# A nanobody against a Sporosarcina helix-turn-helix protein

The surface this nanobody covers is mostly helical, formed by the beginning of the target's chain and a stretch of its second half. The target is an HTH cro/C1-type domain-containing protein from an unclassified Sporosarcina, possibly just one domain of it. Every structure and binding effect described here is computed, not measured.

Target sequence: MDIGKFLRQCRKDHGMKQEELAFALNINQSDVSKIERGEKYPALDIFRNWTVQTQAIDLGIAFLYGTEILNTLPDIINTMSTMVAGIIHLF

Starting nanobody (VHH): EVQLVESGGGLVQAGGSLRLSCVASGIITDSNRLAWYRQPPGNERDWVATIPGSLIFYADSVKGRFTVSRDNAKNTLYLQMNSLEPEDTATYYCWDRDRGIWGQGTLVTVSS

Backbone model:
Amino acid sequence: MDIGKFLRQCRKDHGMKQEELAFALNINQSDVSKIERGEKYPALDIFRNWTVQTQAIDLGIAFLYGTEILNTLPDIINTMSTMVAGIIHLF
Amino acid sequence: EVQLVESGGGLVQAGGSLRLSCVASGIITDSNRLAWYRQPPGNERDWVATIPGSLIFYADSVKGRFTVSRDNAKNTLYLQMNSLEPEDTATYYCWDRDRGIWGQGTLVTVSS
């Protein structure tokens, strides 16, 4: 799966239109379209923010570095939730 | 409030097939991130496959043999397992990433 197809699926699965994502990323909708079609490669910050906006950071890591992160993902999420709950209780 | 219940596990010979089901007690949509995990006897839980809508990832060890699907009208996630190997023996769990909940698991035993 190429990077453009991956990013398009992230957007579509999150239910965002191209213009909504373009606004969130502060880029033109034509750039979103070109990136999705593979006519333009996204800068690293655009890739990162794209996965943030589409709630797909875990999938972005799996795409770039391999799916092994998915083995530990439930433990990571549980640890982060526990830390957030603990912090809330301190205040 | 939402519960996940797996079913369809059992004993099967190597090379055989099984289909697992995971039924949710609440409504699931394409935006819900669901996944299959498995825990071999005496080992840590391993990721098998993820379905966040139409984007599907598979572990390398199951690619080409396992297929996930979703039926939102029935609130059900499926795992079709073909060409089973003894190494696929495990308790299989579904996991809802958004809600942080696990099912109780269903045991699959593959004999040689």
């Amino acid at each position: 799966m190429d990077i453009g197809k991956f990013l398009r699926q992230c957007r579509k699965d999150h239910g965002m239109k191209q213009e909504e994502l373009a606004f969130a990323l502060n880029i033109n909708q034509s750039d979103v379209s070109k990136i999705e079609r593979g006519e333009k490669y996204p800068a690293l910050d655009i890739f990162r923010n794209w996965t943030v906006q589409t709630q797909a950071i875990d999938l972005g890591i799996a795409f770039l570095y391999g799916t092994e992160i998915l083995n530990t993902l439930p433990d990571i999420i549980n640890t982060m939730s526990t830390m957030v709950a603990g912090i809330i209780h301190l205040f | 409030e939402v519960q996940l219940v797996e079913s369809g596990g059992g004993l099967v010979q190597a090379g055989g097939s099984l289909r697992l089901s995971c039924v949710a007690s609440g409504i699931i949509t394409d935006s819900n991130r669901l996944a299959w995990y498995r825990q071999p006897p005496g080992n840590e839980r391993d990721w098998v496959a993820t379905i966040p809508g139409s984007l599907i990832f598979y572990a390398d060890s199951v690619k080409g043999r396992f297929t996930v699907s979703r039926d939102n009208a029935k609130n059900t996630l499926y795992l079709q397992m073909n060409s089973l190997e003894p190494e696929d023996t495990a308790t299989y769990y579904c996991w809802d990433r958004d809600r942080g909940i696990w099912g109780q698991g269903t045991l699959v035993t593959v004999s040689s």

Residues are numbered sequentially along each chain, not by an antibody scheme. Replacements are always in the binder, and each design is built on the running best, which is initially the starting nanobody.

## The CDR2 and CDR3 loops

The predicted consequence of F57V + R97G is weakened binding. The pair trades an aromatic ring in CDR2 for a small branched side chain and strips a long, positive one from CDR3. Neither this design nor the starting nanobody can be placed reliably on the target, so no particular contact can be blamed.

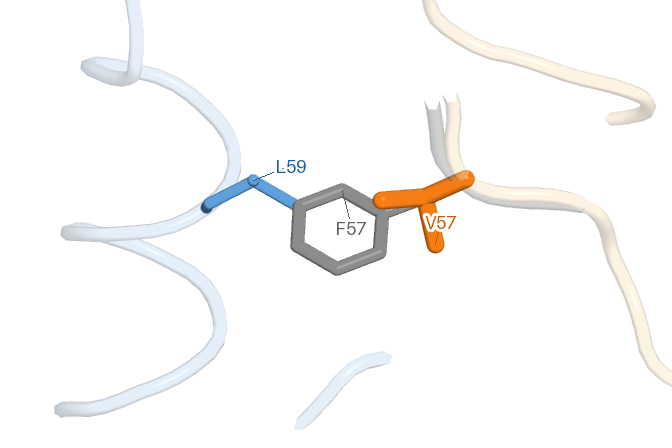
F57V near the target's L59, with the old binder laid onto the new pose; in the close-ups, old side chains are gray, new ones orange and target residues blue. Here and below, any dashes link polar atoms that lie close in one sampled model; the text goes by what most predictions agree on, which may be fewer bonds.

For G53Y, the predicted binding outlook is likely neutral. A bulky ring takes the place of a flexible glycine in CDR2, yet the binder's position remains uncertain. The starting nanobody stays the running best.

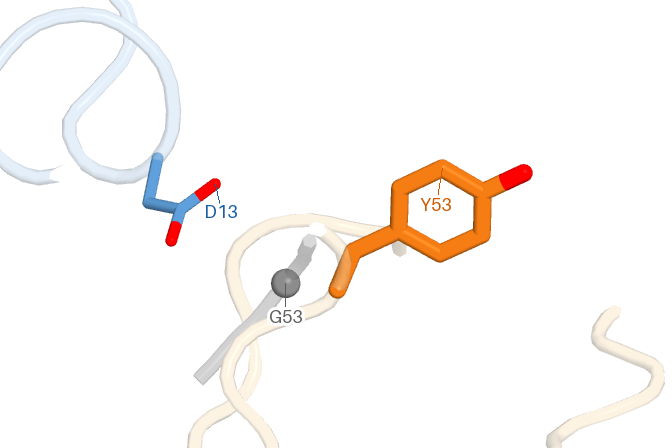
G53Y with the target's D13.

Provided L55H + W95S is present, the binder's hold on the target is expected to loosen. Both replacements exchange hydrophobic side chains for more polar ones, in CDR2 and CDR3 respectively. Less surface to bury is a plausible cause, but there is no dependable pose to confirm it.

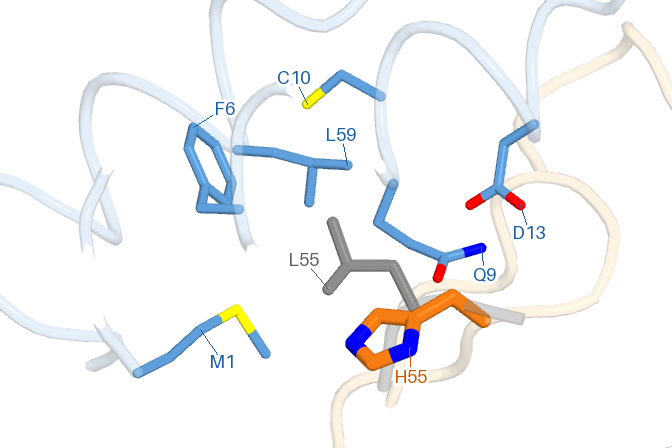
L55H with the target's M1, F6, Q9, C10, D13 and L59.

With the running best as the baseline, S54N + W95L lowers predicted affinity. Binder position 54 in CDR2 stays polar, and position 95 stays hydrophobic but loses its broad ring system. The pose is again unresolved, and the two effects cannot be separated.

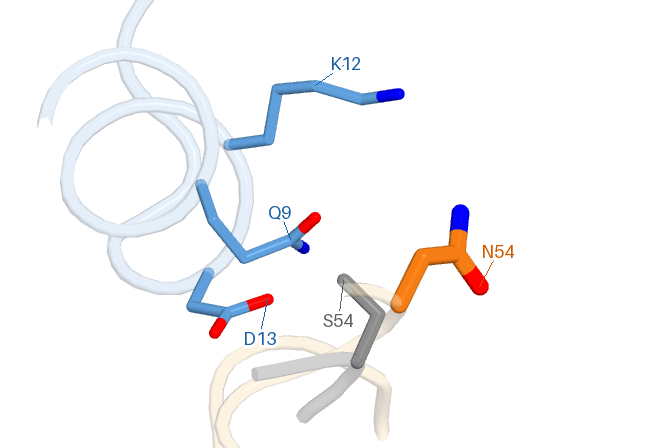
S54N with the target's Q9, K12 and D13.

The modelled consequence of W95V + R97N is weaker binding. Both CDR3 side chains shrink, and a positive charge goes. There are still no trustworthy contacts to read, but every design lacking the binder's W95 has fallen back. That suggests the tryptophan is useful, although it is never replaced alone.

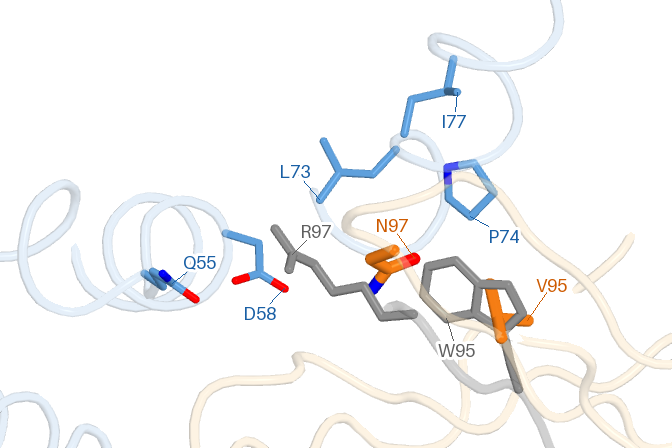
W95V + R97N with the target's Q55, D58, L73, P74 and I77.

The computed binding outlook for L55I + F57Y is likely neutral. These are conservative CDR2 replacements, one moving a branch point and the other adding a hydroxyl to a ring. They leave the docking unsettled and are not carried forward.

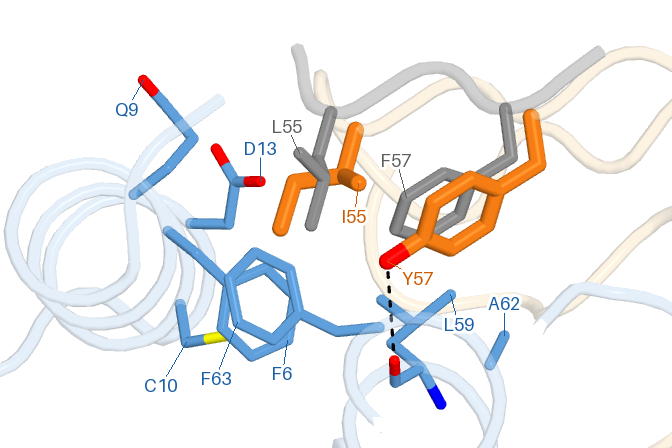
L55I + F57Y with the target's F6, Q9, C10, D13, L59, A62 and F63.

## Around the target's L59

Provided R33L is present, the binder's hold is predicted to tighten. A well-defined pose now appears, with the new CDR1 leucine resting against the target's L59. Arginine is costly to bury beside a hydrocarbon side chain, so an uncharged, hydrophobic residue probably suits this spot better. As the only replacement, R33L earns the credit, and this design becomes the running best.

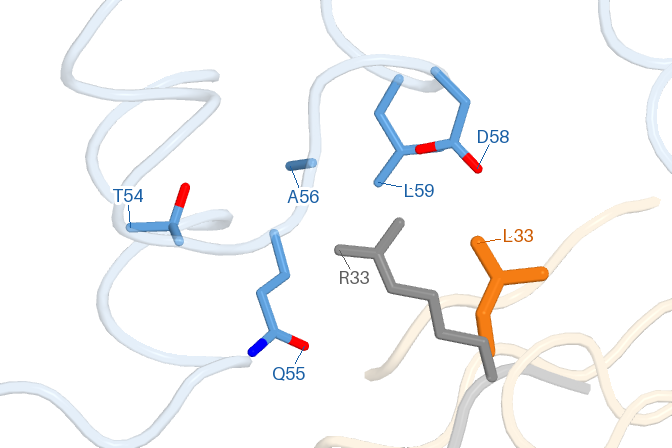
R33L with the target's T54, Q55, A56, D58 and L59.

Against the running best, P52H + G100N raises predicted affinity. In CDR2, histidine keeps the contact that proline made with the target's L59 while bringing a ring able to form hydrogen bonds. In CDR3, asparagine reaches the target's I77, where glycine had no consistent partner. The added contact may help, but neither replacement is tested alone. Both are carried forward.

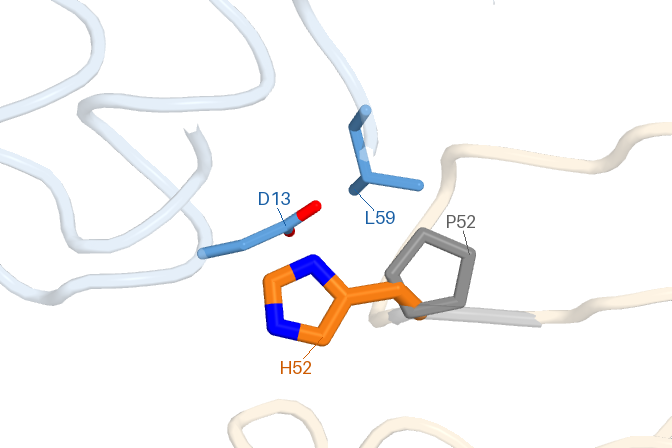
P52H with the target's D13 and L59.

The expected consequence of L33F + S54E is weakened binding. The phenylalanine keeps the target's L59 and also reaches L73. The glutamate, however, loses the hydrogen bond from the binder's backbone at position 54 to the target's D13, and only grazes K5, R8 and Q9.

The surroundings shift too. The binder's S31 and H52 find contacts on the target's first helix, at D13 and Q9, but H52 leaves the target's L59, and the binder's F57 leaves both L59 and L70. A negative charge near D13 may be displacing the loop, though the larger ring could also contribute.

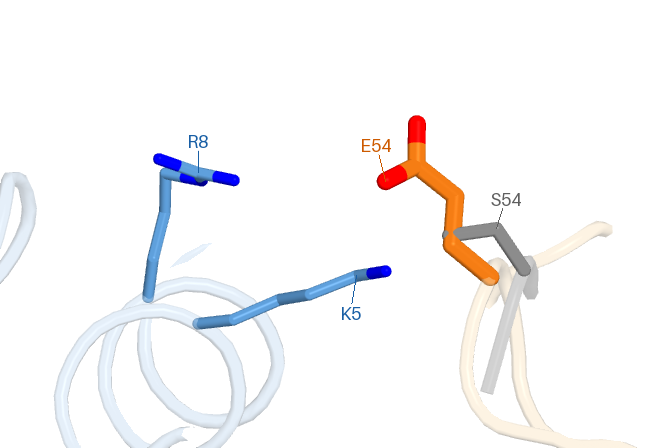
S54E with the target's K5 and R8, the old binder laid onto the new pose.

For H52Y + L55Y, the predicted binding outlook is strongly negative. In the running best, the binder's H52 lies against the target's L59, and its L55 against M1, F6 and Q9. With both tyrosines, the model no longer settles on a pose. Crowding or a poorly accommodated hydroxyl could be responsible, at either position.

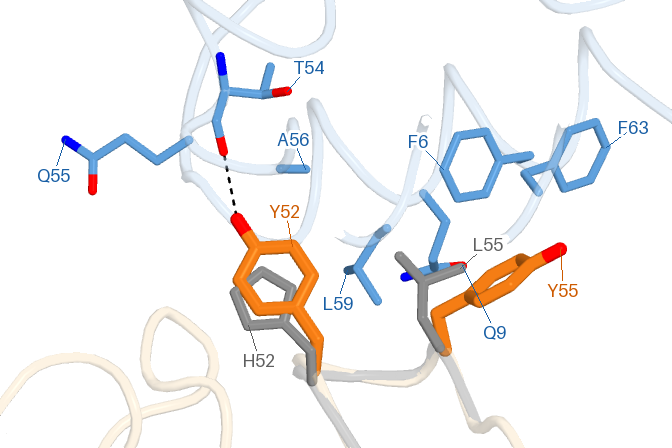
H52Y + L55Y with the target's F6, Q9, T54, Q55, A56, L59 and F63.

## The target's first helix

Provided S31M + L55F is present, the binder's hold is expected to tighten greatly. Phenylalanine retains leucine's contacts with the target's M1, F6 and Q9 and extends to C10 and L59. A flat, nonpolar ring seems to fill this largely hydrophobic patch more completely.

In CDR1, methionine gives up serine's hydrogen bond to the backbone of the target's D13 and leans on Q55 instead. The binder's H52 gains a hydrogen bond to the Q55 backbone, while its L33 moves from the target's L59 to D58. The gain belongs to the pair, which joins the running best.

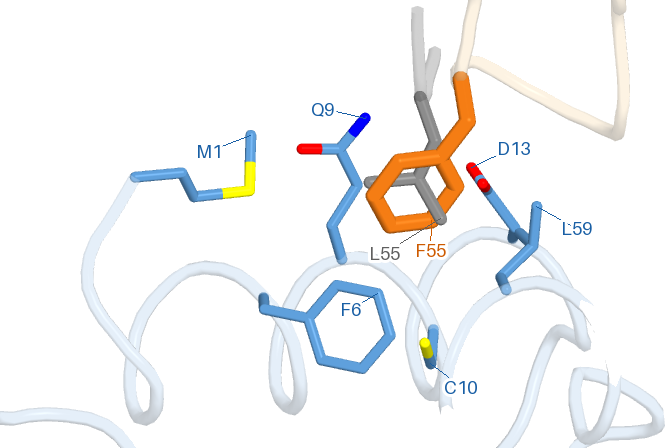
L55F with the target's M1, F6, Q9, C10, D13 and L59.

With that design as the baseline, S54T + F57L raises predicted affinity. Threonine preserves serine's backbone and side-chain hydrogen bonds to the target's Q9 and D13, while its close packing shifts from Q9 to D13. Its extra methyl group may steady the loop.

Leucine only brushes the target's L59, T67 and L70, whereas phenylalanine sat firmly on T67 and L70. The binder's M31 also loses the target's Q55. The contacts therefore do not readily explain the improvement, but both replacements are carried forward.

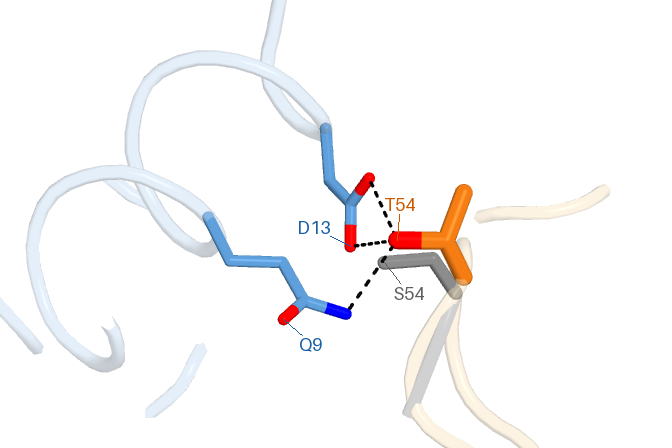
S54T with the target's Q9 and D13.

The computed consequence of F55N is much weaker binding. Asparagine still meets the target's Q9 and L59 but loses M1, F6 and C10. Next door, the binder's T54 loses its hydrogen bonds to Q9, and a new contact between the binder's H52 and the target's A56 does not compensate. This single replacement suggests that the ring both fills the patch and positions its neighbour.

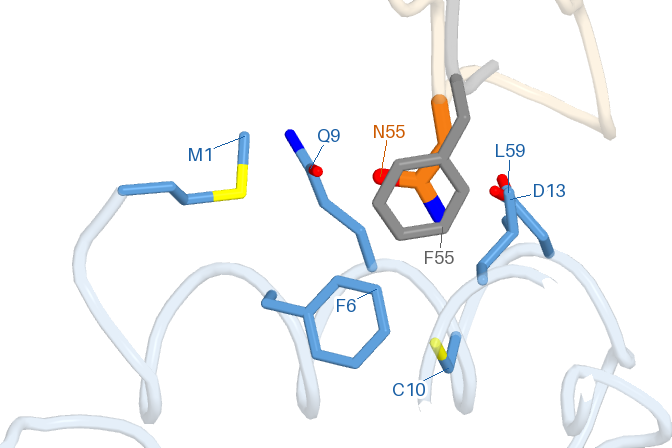
F55N with the target's M1, F6, Q9, C10, D13 and L59.

## The target's D58 and I77

The modelled binding outlook for L57I + R97T is strongly negative. Isoleucine skims the target's L59, T67 and L70 just as leucine does. The clearer difference is in CDR3, where arginine lies along the target's D58 and I77 and forms a salt bridge with D58. Threonine, short and neutral, hardly reaches D58.

The binder's H52 picks up the target's A56 and a hydrogen bond to D58, but its L33 loses D58 and its T54 loses the backbone hydrogen bond to Q9. Removing the arginine is the likelier cause, though it is not isolated.

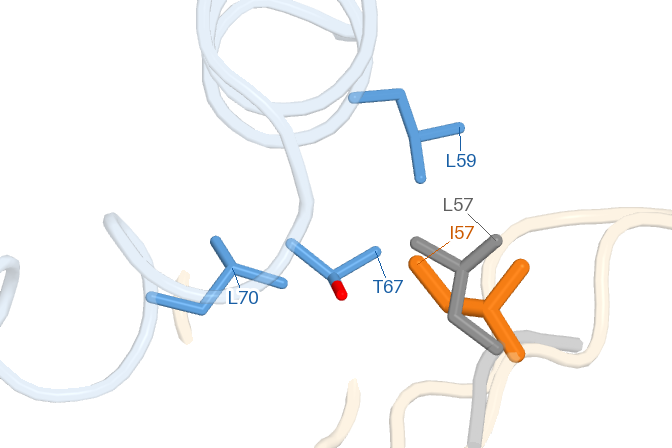
L57I with the target's L59, T67 and L70.

Provided R97H + N100H is present, the binder's hold is predicted to loosen sharply. H97 keeps contact with the target's D58 and I77, but offers a hydrogen bond in place of the salt bridge. H100 settles against I77 and hydrogen-bonds to the target's S81, whereas asparagine by now only brushes I77 and N78.

Meanwhile, the binder's W95 loses the target's L73 and I77. New hydrogen bonds apparently cannot repay the loss of a charge pair and of hydrophobic packing.

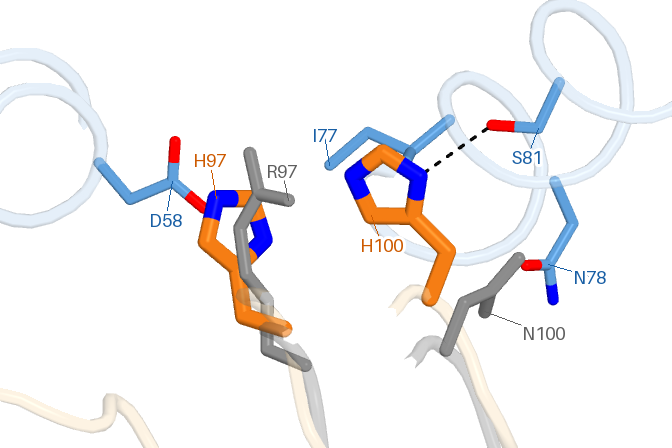
R97H + N100H with the target's D58, I77, N78 and S81.

Relative to the running best, L33Y + H52R keeps predicted affinity at about baseline. Tyrosine adds the target's L59 and L73 to leucine's contact with D58. Arginine keeps histidine's contact with L59 and its hydrogen bond to the Q55 backbone, and adds one to the backbone of the target's T54. The cost of ordering and burying larger polar side chains may offset these additions. The pair is not retained.

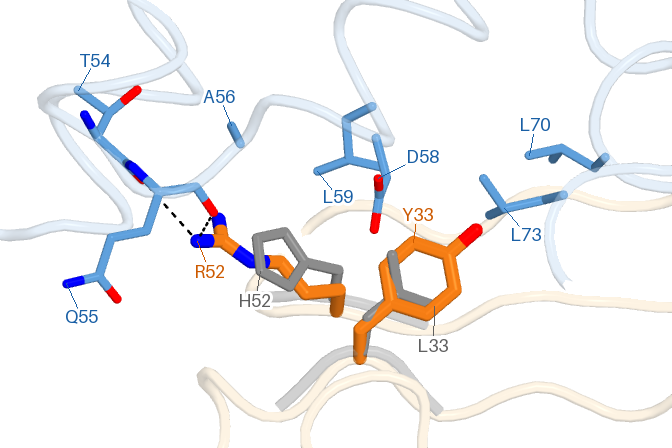
L33Y + H52R with the target's T54, Q55, A56, D58, L59, L70 and L73.

## The patch around the target's F6

The predicted consequence of F55R is greatly weakened binding. Arginine touches the target's F6 and Q9 and hydrogen-bonds to the F6 backbone, but abandons M1, C10 and L59. The binder's L33 slides from the target's D58 to L59, and its R97 gains a hydrogen bond to the Q55 backbone. The binder's H52 loses its own bond there, and its T54 loses the backbone bond to Q9. A flexible, charged side chain appears to be a poor substitute for a nonpolar ring.

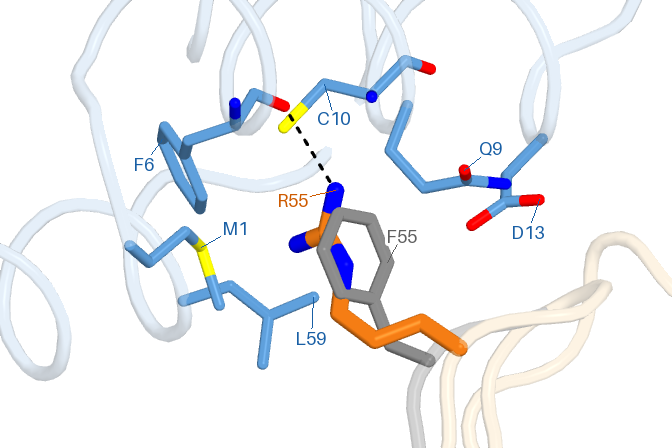
F55R with the target's M1, F6, Q9, C10, D13 and L59.

For F55Y + N100S, the expected binding outlook is strongly negative. Tyrosine keeps the target's M1, F6, Q9 and L59 but loses C10. Serine remains at the fringe of I77, much like asparagine. The binder's M31 gains the target's Q55, and its H52 gains A56.

These modest shifts do not fully explain so large a drop. An unwelcome hydroxyl in the hydrophobic patch would fit both designs with tyrosine at binder position 55, but each includes another replacement.

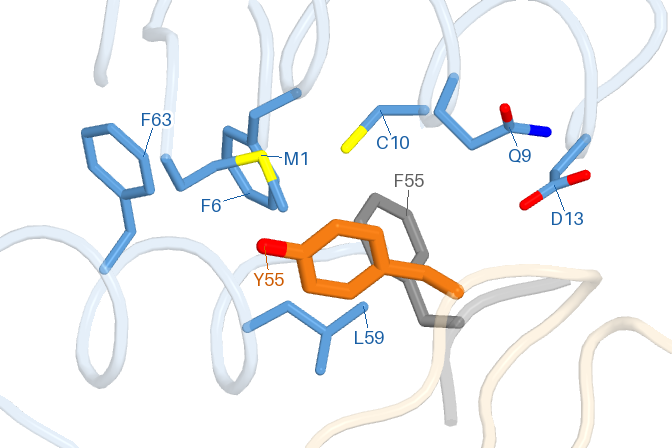
F55Y with the target's M1, F6, Q9, C10, D13, L59 and F63.

## The whole interface

The best design overall carries S31M + R33L + P52H + S54T + L55F + F57L + G100N. It has a confidently modelled interface and is predicted to bind far better than the starting nanobody.

Its sequence: EVQLVESGGGLVQAGGSLRLSCVASGIITDMNLLAWYRQPPGNERDWVATIHGTFILYADSVKGRFTVSRDNAKNTLYLQMNSLEPEDTATYYCWDRDRNIWGQGTLVTVSS

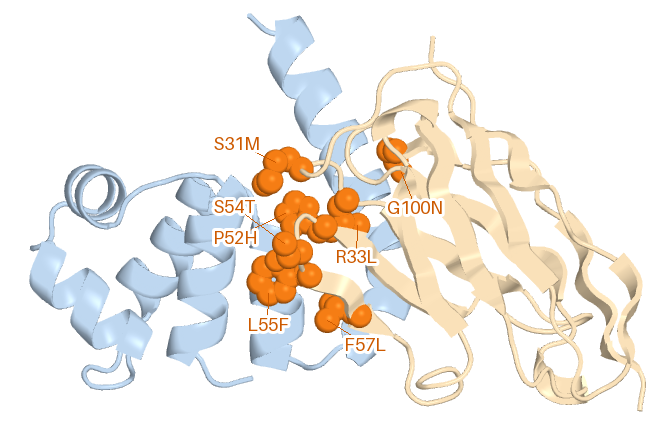
The whole final complex, with the target pale blue, the binder pale orange and side chains that differ from the start as orange spheres.

The predictions favor phenylalanine at binder position 55, against the target's M1, F6, Q9, C10 and L59. Beside it, they favor a small hydroxyl-bearing residue at 54, hydrogen-bonded to the target's Q9 and D13. Leucine is preferred to arginine at 33, near the target's D58 and L59. Histidine at 52 links L59 with the Q55 backbone, and methionine at 31 ends up against the target's D13 and H14.

In CDR3, the evidence comes from paired replacements. It favors keeping the long, positive R97 opposite the target's D58, and the broad W95 over L73, P74 and I77. The framework, never varied here, completes the modelled interface. Its Y37, R45 and W102 surround the target's P74, with Y37 hydrogen-bonded to the L70 backbone and R45 salt-bridged to D75. The binder's W47 covers the target's T67, L70 and N71.

The predictions most clearly disfavor asparagine or arginine at binder position 55. Less directly, they argue against tyrosine there, glutamate at 54, and shorter side chains at 95 or 97. They favor keeping the hydrophobic packing, hydrogen bonds and salt bridge intact together over simply adding contacts.